The target was a DUF961 domain-containing protein from Gemella. The site lay across several of its strands and their neighboring loops, where exposed nonpolar side chains sat among charged and polar ones. The structures, and every gain, loss or tie described here, were computed rather than measured.

Target sequence: MKKLKQFAPFNADLFFSKIELQFTKVEPIKVDGATVGFKYNLLICDDQHNYGEESSLNMGEVIKVKIEDVNSNINFTFGQKVKLINPTASIYGDFSNQLSVKADKIIVVKSDK

Starting binder, a helical minibinder of 75 residues: SARERREARHRAEAKRLLDQMEKLYKKYGDEEMLGYAKDFRRVLKRHKPGREEILANILRDGKREYIEKVRRAEQ

A model of the two together, with the target as the first chain:
């Protein structure tokens, strides 16, 4: 059997459940010059997944999260801790090492609660 | 190697930027940003090789943005 990997959905909920994210910047998504949504650049600042003998394997990676809703422009503060609501993702790239991520929204992680 | 020297240069720049940002945050009593700086410092300490330039660029842009923000608030 061939090309079975494309039928195995990425488990986004599991992946993000042990990862902490810091907001760095937001960029508009433009189609034919019109803004159709926003792409959030989020830094992995903690990675608690078990990779066997390796720890913190994806620390320092930037994840770009797309929200295709022009009314979703949220002004997060640089470095602010955030989490994703209903993330979905797919693996792509020549080495299967890139992640295309969408979410319903991004919220601030509240330290006082 | 030349790559290793570039990576070391970028790591040193990222460290300098973060030190300068923490000094700014302390100057303005910005405890929230001091908290976020701890997370950036943990990334700088624990990231895998090859992230140094990207991290330096992130911190440089974040420092510039913060300086502009506080200058506006003082007007």
């Amino acid at each position: 059997m061939k090309k079975l990997k494309q039928f195995a959905p990425f488990n986004a909920d599991l992946f993000f459940s042990k990862i902490e994210l810091q907001f760095t910047k937001v960029e508009p998504i433009k189609v034919d010059g019109a803004t159709v949504g926003f792409k959030y650049n989020l830094l992995i600042c903690d990675d608690q997944h078990n990779y066997g003998e390796e720890s913190s394997l994806n620390m320092g990676e930037v994840i770009k999260v797309k929200i295709e809703d022009v009314n979703s422009n949220i002004n997060f503060t640089f470095g602010q801790k955030v989490k994703l609501i209903n993330p979905t993702a797919s693996i792509y790239g020549d080495f299967s090492n890139q992640l295309s991520v969408k979410a319903d929204k991004i919220i601030v992680v509240k330290s006082d609660k | 190697s030349a790559r290793e020297r570039r990576e070391a240069r970028h790591r040193a720049e990222a460290k300098r930027l973060l030190d300068q940002m923490e000094k700014l945050y302390k100057k303005y009593g910005d405890e929230e940003m001091l908290g976020y700086a701890k997370d950036f410092r943990r990334v700088l300490k624990r990231h895998k090789p090859g992230r140094e330039e990207i991290l330096a660029n992130i911190l440089r842009d974040g420092k510039r943005e913060y300086i502009e923000k506080v200058r506006r608030a003082e007007q």

Initially, binder helix 2 ran along target Q22, C45, M59 and F78 through K81. The following loop reached target L57, and helix 3 met target T24, L43, E61 and F78. Each candidate was made from, and compared with, the best design up to that point, called the reference. Mutations always refer to the binder.

## Candidate 1: I54R

Predicted binding improved with I54R. In helix 3, isoleucine had only grazed target V62. Arginine rested against that valine and formed a salt bridge with target E61, while binder R51 gained hydrogen bonds to the backbone of target L57 and M59. A long, positive side chain apparently suited this acidic spot, and the candidate became the reference.

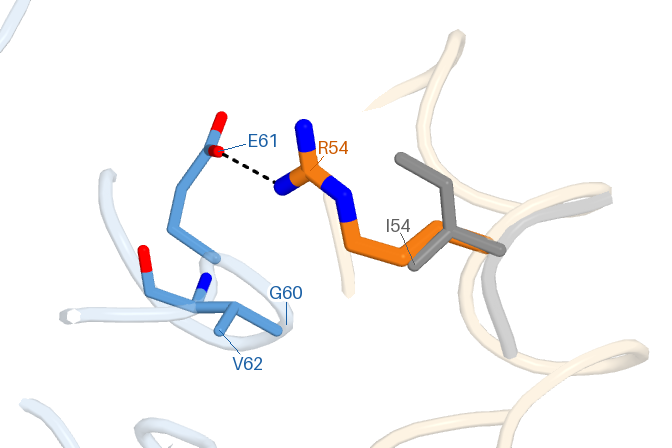
I54R near target G60, E61 and V62, with the old side chain gray, the new one orange and target residues blue. Each close-up shows one of several predicted models, with close polar atoms joined by dashes; the text goes by what most predictions agree on, which may be fewer bonds.

## Candidate 2: E7Y, A12K, K48Q, R54I

Our calculations indicated that E7Y, A12K, K48Q and R54I together disfavored complex formation. Binder positions 7 and 12 stayed clear of the target, and Q48 preserved the lysine's contacts with target S55 and L57. Restoring isoleucine at 54 removed its salt bridge to target E61, the likeliest cause given the previous result.

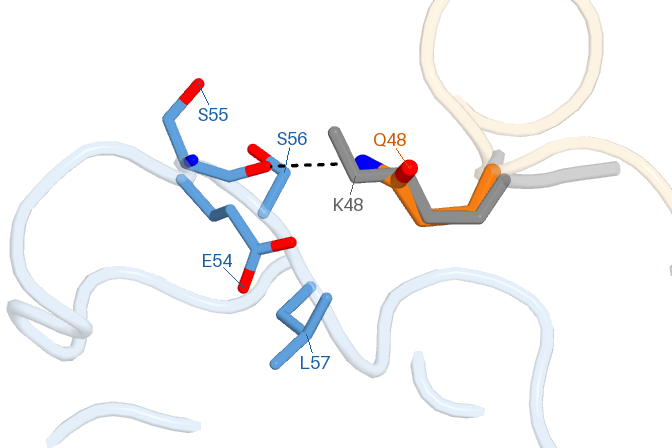
K48Q beside target E54, S55, S56 and L57.

## Candidate 3: Y36F, R46A, K48L, I58V

Relative to the reference, the Y36F, R46A, K48L and I58V variant was predicted to bind far worse. Binder F36, A46 and V58 kept their predecessors' partners, though with smaller side chains. In the loop, L48 gave up target L57 and the hydrogen bond to the S55 backbone, touching M59 instead. Losing that anchor may have contributed.

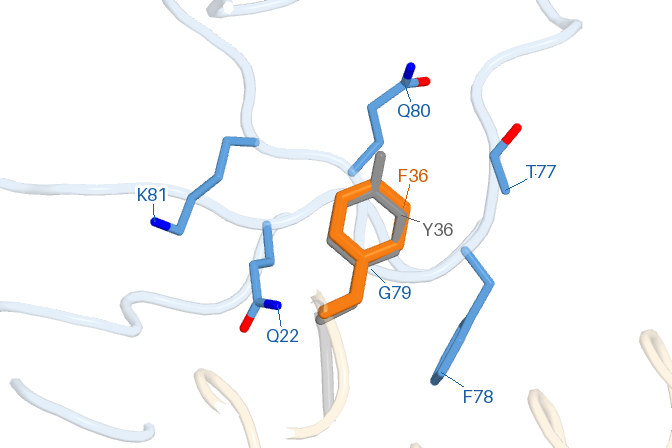
Y36F with target Q22 and T77 through K81.

## Candidate 4: M21I, F40R, R42V, K48N

For predicted binding, M21I, F40R, R42V and K48N were jointly very detrimental. Binder F40 had nestled among target Q22, L43, F78 and G79. Arginine added hydrogen bonds there but left L43, bringing charge to a largely nonpolar patch. Binder V42 lost the hydrogen bond to the target C45 backbone, and N48 disengaged, while position 21 remained marginal. No single loss could be blamed.

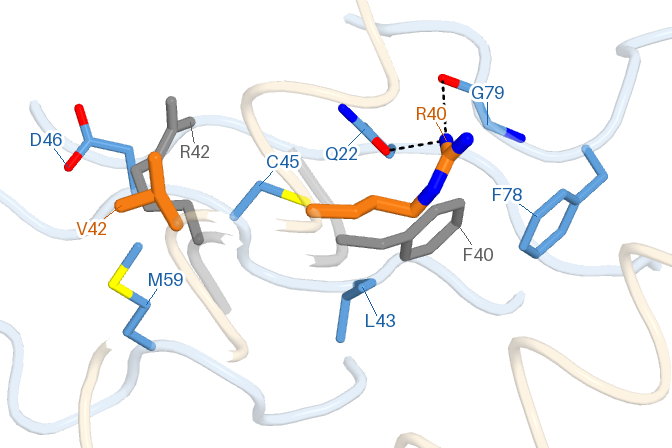
F40R and R42V among target Q22, L43, C45, M59 and F78.

## Candidate 5: F40Y, R51A, I58V, G62H

The variant carrying F40Y, R51A, I58V and G62H was predicted to be by far the weaker binder. It could not be placed reliably on the target, so its contacts were unknown. Alanine could not have reproduced binder R51's salt bridge to target E61 or its hydrogen bonds, and the other mutations all altered residues near target F78.

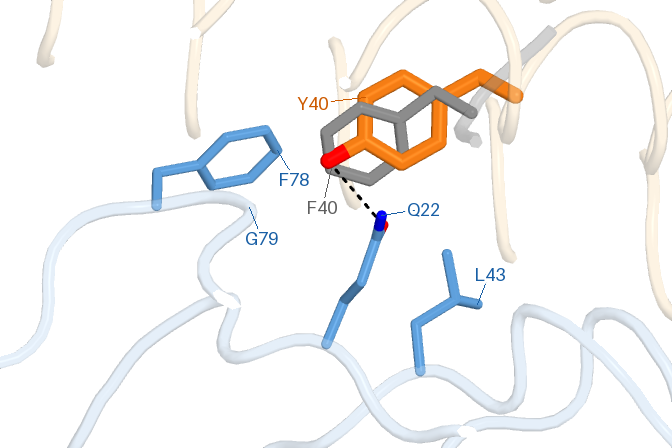
F40Y near target Q22, L43, F78 and G79.

## Candidate 6: E32A, M33F, Y36W, I58V

Following E32A, M33F, Y36W and I58V, the binder was expected to bind less tightly. Binder positions 32 and 33 fell out of contact, while V58 kept its partners. The bulkier W36 moved from target Q80 to F78 and lost its backbone hydrogen bond to Q22. Binder F40 left target Q22 and F78, suggesting that the larger rings had disturbed helix 2.

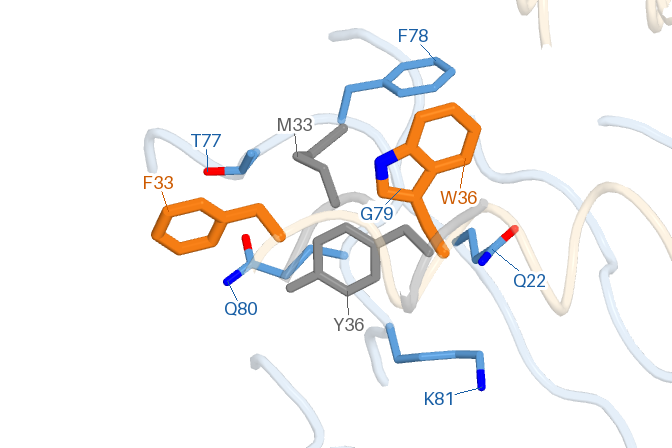
Y36W and M33F near target Q22 and T77 through K81.

## Candidate 7: Y36M, D39F, G62K

Computed binding worsened sharply with Y36M, D39F and G62K. No dependable arrangement emerged to explain why. The mutations removed binder D39's means of pairing with target K81, replaced the ring lying over target G79 and Q80, and put a long, charged side chain near target F78.

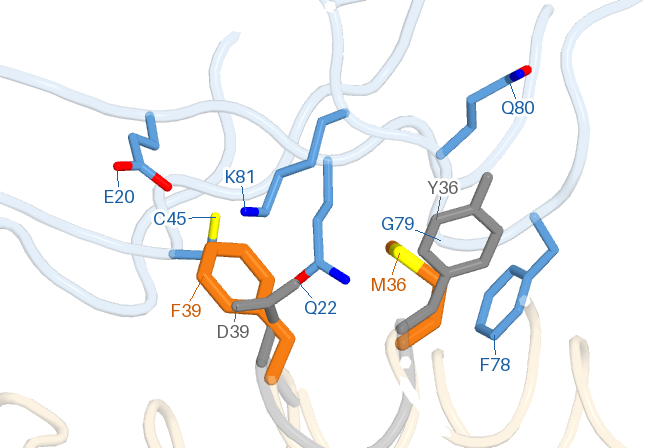
D39F and Y36M, laid onto the reference pose, near target E20, Q22, Q80 and K81.

## Candidate 8: M21Y, F40L, L59D

The calculations indicated that M21Y, F40L and L59D strongly disfavored the complex. Again, its geometry was uncertain. All these binder positions had bordered target F78, with F40 in close contact. A smaller side chain at 40 or a charge at 59 may have spoiled that nonpolar environment.

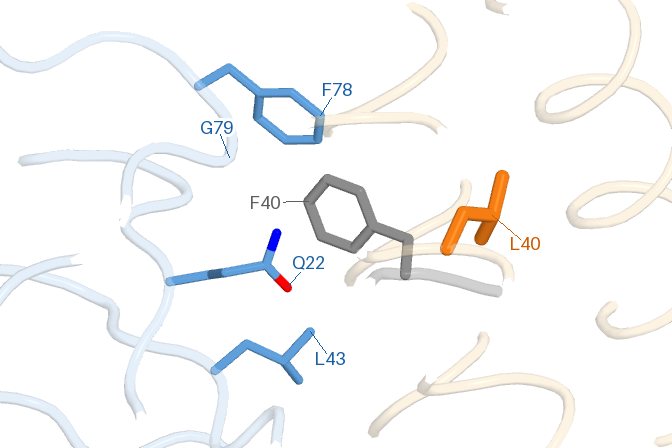
F40L, laid onto the reference pose, near target Q22, L43, F78 and G79.

## Candidate 9: V43Y

Compared with the reference, V43Y was expected to bind much worse. Valine in helix 2 had fitted against target C45 and M59, whereas the tyrosine variant found no trustworthy placement. Because this mutation came alone, the loss belonged to it, plausibly because the ring was too large for the space.

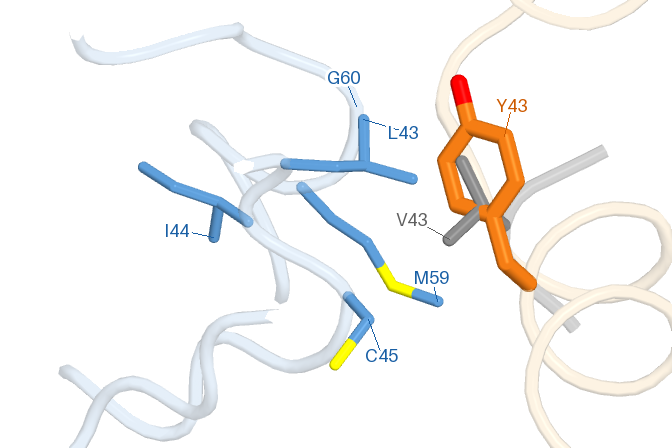
V43Y beside target L43, C45, M59 and G60.

## Candidate 10: Y36A, F40Q, R42Y, V43L

As far as predicted binding went, Y36A, F40Q, R42Y and V43L were together about neutral. Binder A36 lost target Q80, and Q40 traded its nonpolar contacts for a hydrogen bond to target Q22. Binder Y42 kept target M59 but lost the bond to C45. The new leucine spread across target L43, C45, M59 and G60, perhaps compensating. The reference was retained.

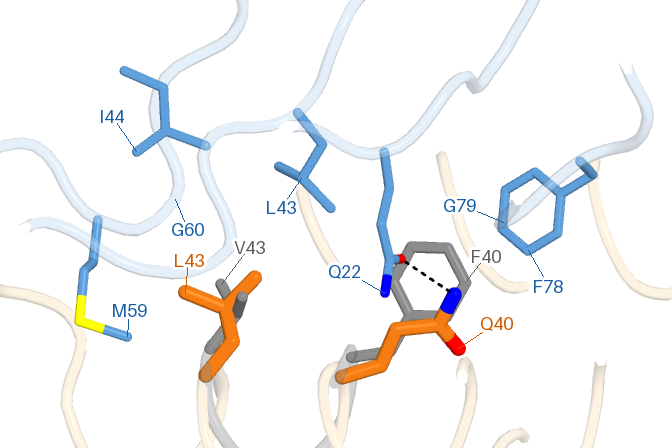
V43L and F40Q among target Q22, L43, M59, G60 and F78.

## Candidate 11: R54K, I58V, L59K

Built with R54K, I58V and L59K, this variant was much the weaker binder in the calculations. Its position on the target was unresolved. Lysine preserved the charge at binder position 54, but with less reach and hydrogen-bonding capacity. The other mutations trimmed or charged the face of helix 3 near target F78.

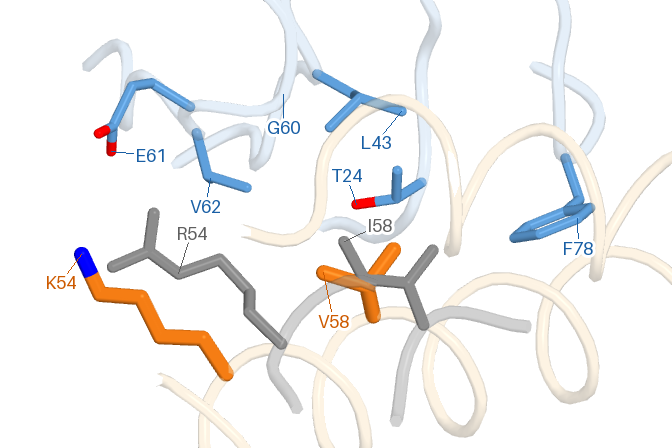
I58V and R54K, laid onto the reference pose, near target T24, E61, V62 and F78.

## Candidate 12: R42Y, H47I, D61E

After R42Y, H47I and D61E, the design was predicted to bind more tightly. Binder Y42 stayed on target M59, losing a hydrogen bond to C45 but relieving a like-charge approach to K81. In the loop, I47 settled against target M59, which histidine had only brushed. The longer glutamate at binder position 61 reached target K25 for a salt bridge, and binder R46 gained a hydrogen bond to target S56. All three mutations entered the reference, their separate contributions unknown.

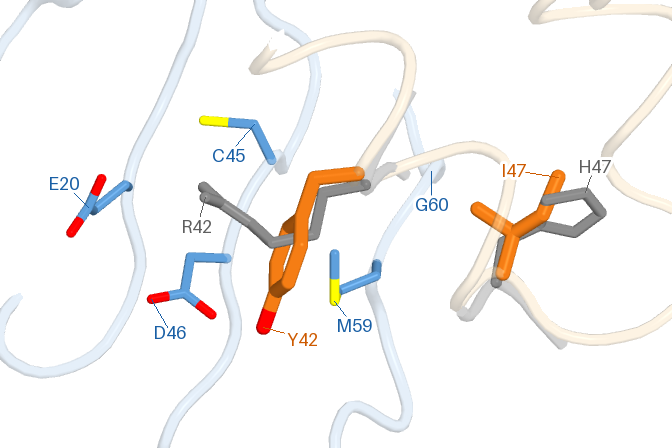
R42Y and H47I near target C45, D46, M59 and G60.

## Candidate 13: V43K

Modelled binding deteriorated greatly with V43K. Lysine left the valine's partners L43 and C45 to form salt bridges with target E20 and D46, also approaching the positive target K81. Binder F40 lost target F78 and G79. The new ion pairs apparently could not repay the lost nonpolar packing.

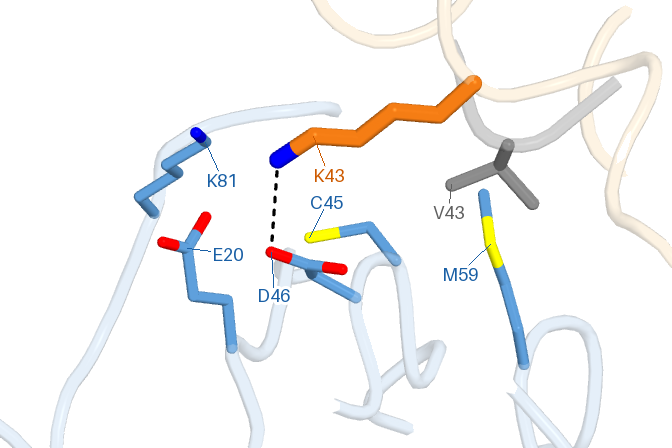
V43K, with the old binder laid onto the new pose, near target E20, C45, D46, M59 and K81.

## Candidate 14: M21G, Y36E, E61A

Our calculations indicated that M21G, Y36E and E61A weighed heavily against complex formation. Binder E36 still met target G79 and Q80, but A61 could not keep the salt bridge to target K25. Binder G21 lost a faint contact with target F78, and glycine may also have loosened helix 1.

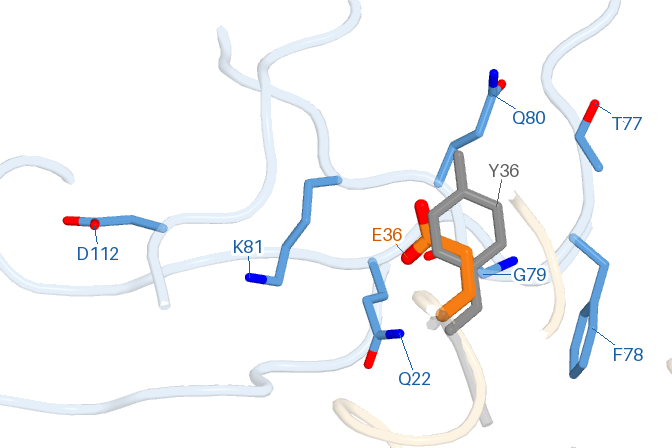
Y36E near target Q22 and T77 through K81.

## Candidate 15: E7Y, K23A, M33Q, D39V

Relative to the reference, the E7Y, K23A, M33Q and D39V variant was predicted to bind better. Binder positions 7 and 23 lay away from the target. Q33 turned a glancing contact into a hydrogen bond with the target F78 backbone. Binder V39 gave up the salt bridge to target K81 but nestled against Q22, C45 and K81, and binder Y36 regained a backbone hydrogen bond to target Q22. The whole set was carried forward, with no mutation individually credited.

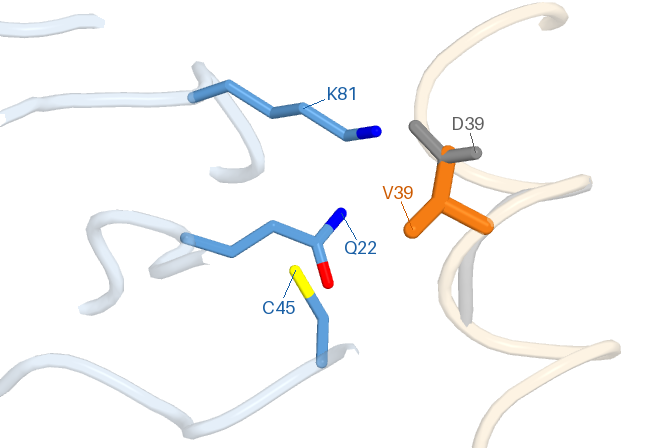
D39V among target Q22, C45 and K81.

## Candidate 16: Y42M, V43I, R54F, E61L

For computed binding, Y42M, V43I, R54F and E61L were highly detrimental. Binder I43 kept the valine's partners, but M42 lost both target M59 and the tyrosine's hydrogen bond to target D46. Binder F54 and L61 still touched target V62 and K25, respectively, yet neither could form a salt bridge. Nonpolar contact seemed a poor substitute at these charged sites.

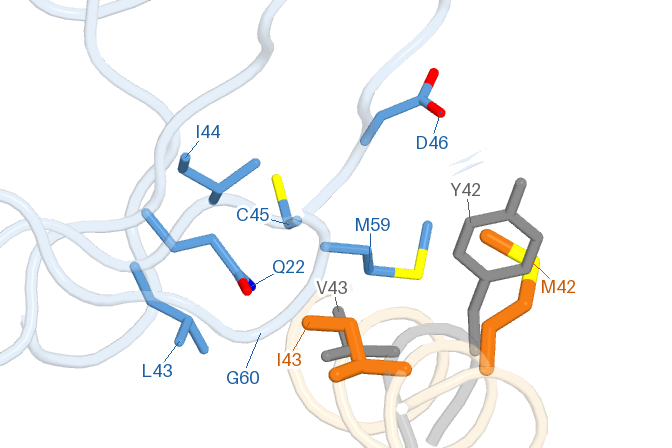
V43I and Y42M near target L43, C45, D46 and M59.

## Candidate 17: V39S

The V39S variant was predicted to be neither stronger nor weaker than the reference. Serine exchanged the valine's packing against target Q22, C45 and K81 for a hydrogen bond to Q22. The trade appeared roughly even, and valine stayed.

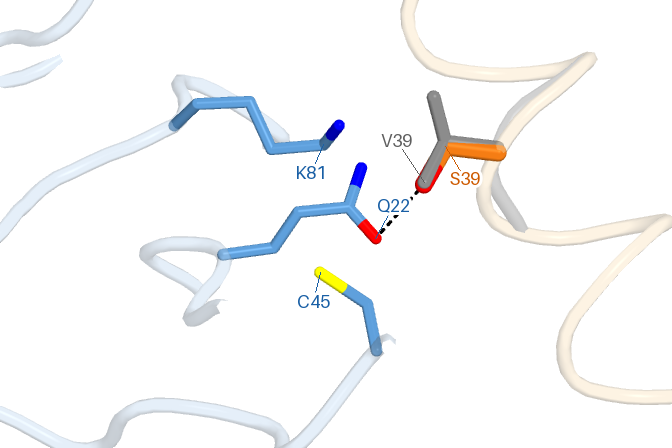
V39S beside target Q22, C45 and K81.

## Candidate 18: I47F

Following I47F, the binder was expected to hold the target less tightly. The ring lay against target G60 rather than M59, where isoleucine had rested. This loop position seemed to need a shape that fitted the methionine, beyond simply being nonpolar.

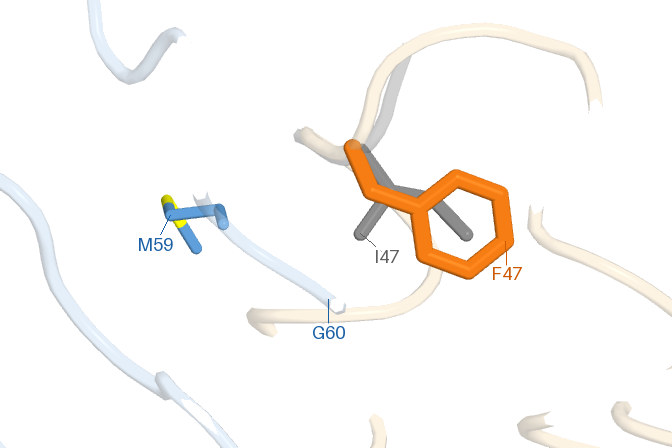
I47F beside target M59 and G60.

## Candidate 19: Y42K

Predicted binding held about steady with Y42K. Lysine lost the hydrogen bond to target D46, and neighboring helix 2 contacts with target Q22 and K81 thinned. It kept target M59, however, suggesting that a long aliphatic stem could stand in for the ring. Tyrosine was retained.

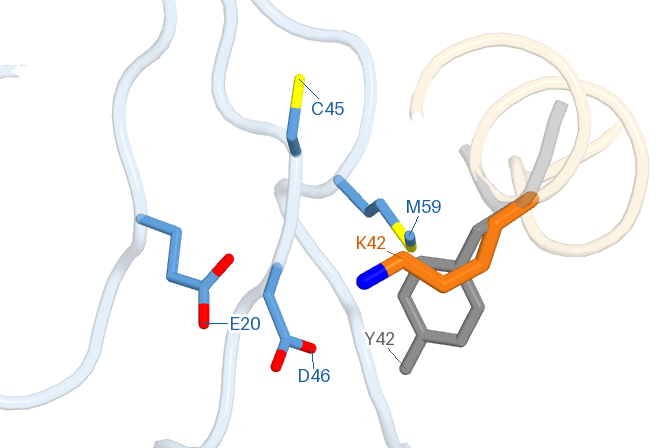
Y42K near target E20, C45, D46 and M59.

## What the target wanted

The best design overall was candidate 15, carrying E7Y, K23A, M33Q, D39V, R42Y, H47I, I54R and D61E. It was predicted to bind far better than the start, with a confidently modelled interface.

Final sequence: SARERRYARHRAEAKRLLDQMEALYKKYGDEEQLGYAKVFRYVLKRIKPGREERLANILREGKREYIEKVRRAEQ

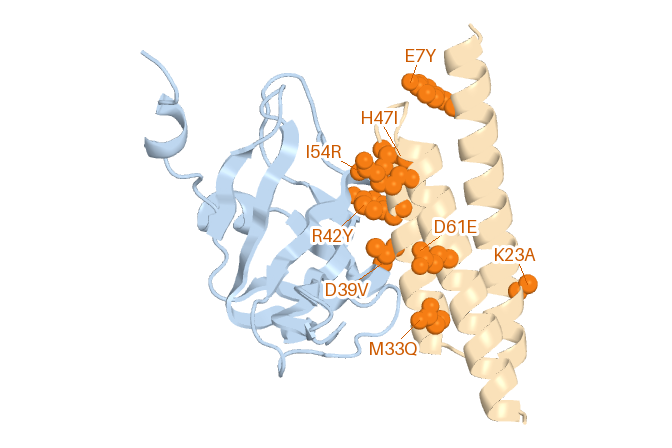
The final complex, with the target pale blue, the binder pale orange and side chains differing from the start as orange spheres.

The predictions favored a nonpolar center with polar anchors around it. The clearest preferences were a modest aliphatic residue at binder position 43, against target L43, C45 and M59, and isoleucine over phenylalanine at 47. Binder F40 and I58 covered target F78, with Y36 over target G79 and Q80. Changes at these positions usually accompanied losses, but never came alone, and one combination altering 36 and 40 broke even.

Around that center, the predictions favored arginine at binder position 54, joining R51 at target E61. The better designs also had glutamate at binder position 61 for target K25, K48 at the target's E54 to L57 loop, and Q33 bonding to the target F78 backbone. Binder position 39 accepted valine or serine, and 42 accepted tyrosine or lysine.

The calculations argued against tyrosine or lysine at binder position 43, against removing the salt bridges of helix 3, and against buying new ion pairs at the cost of central packing.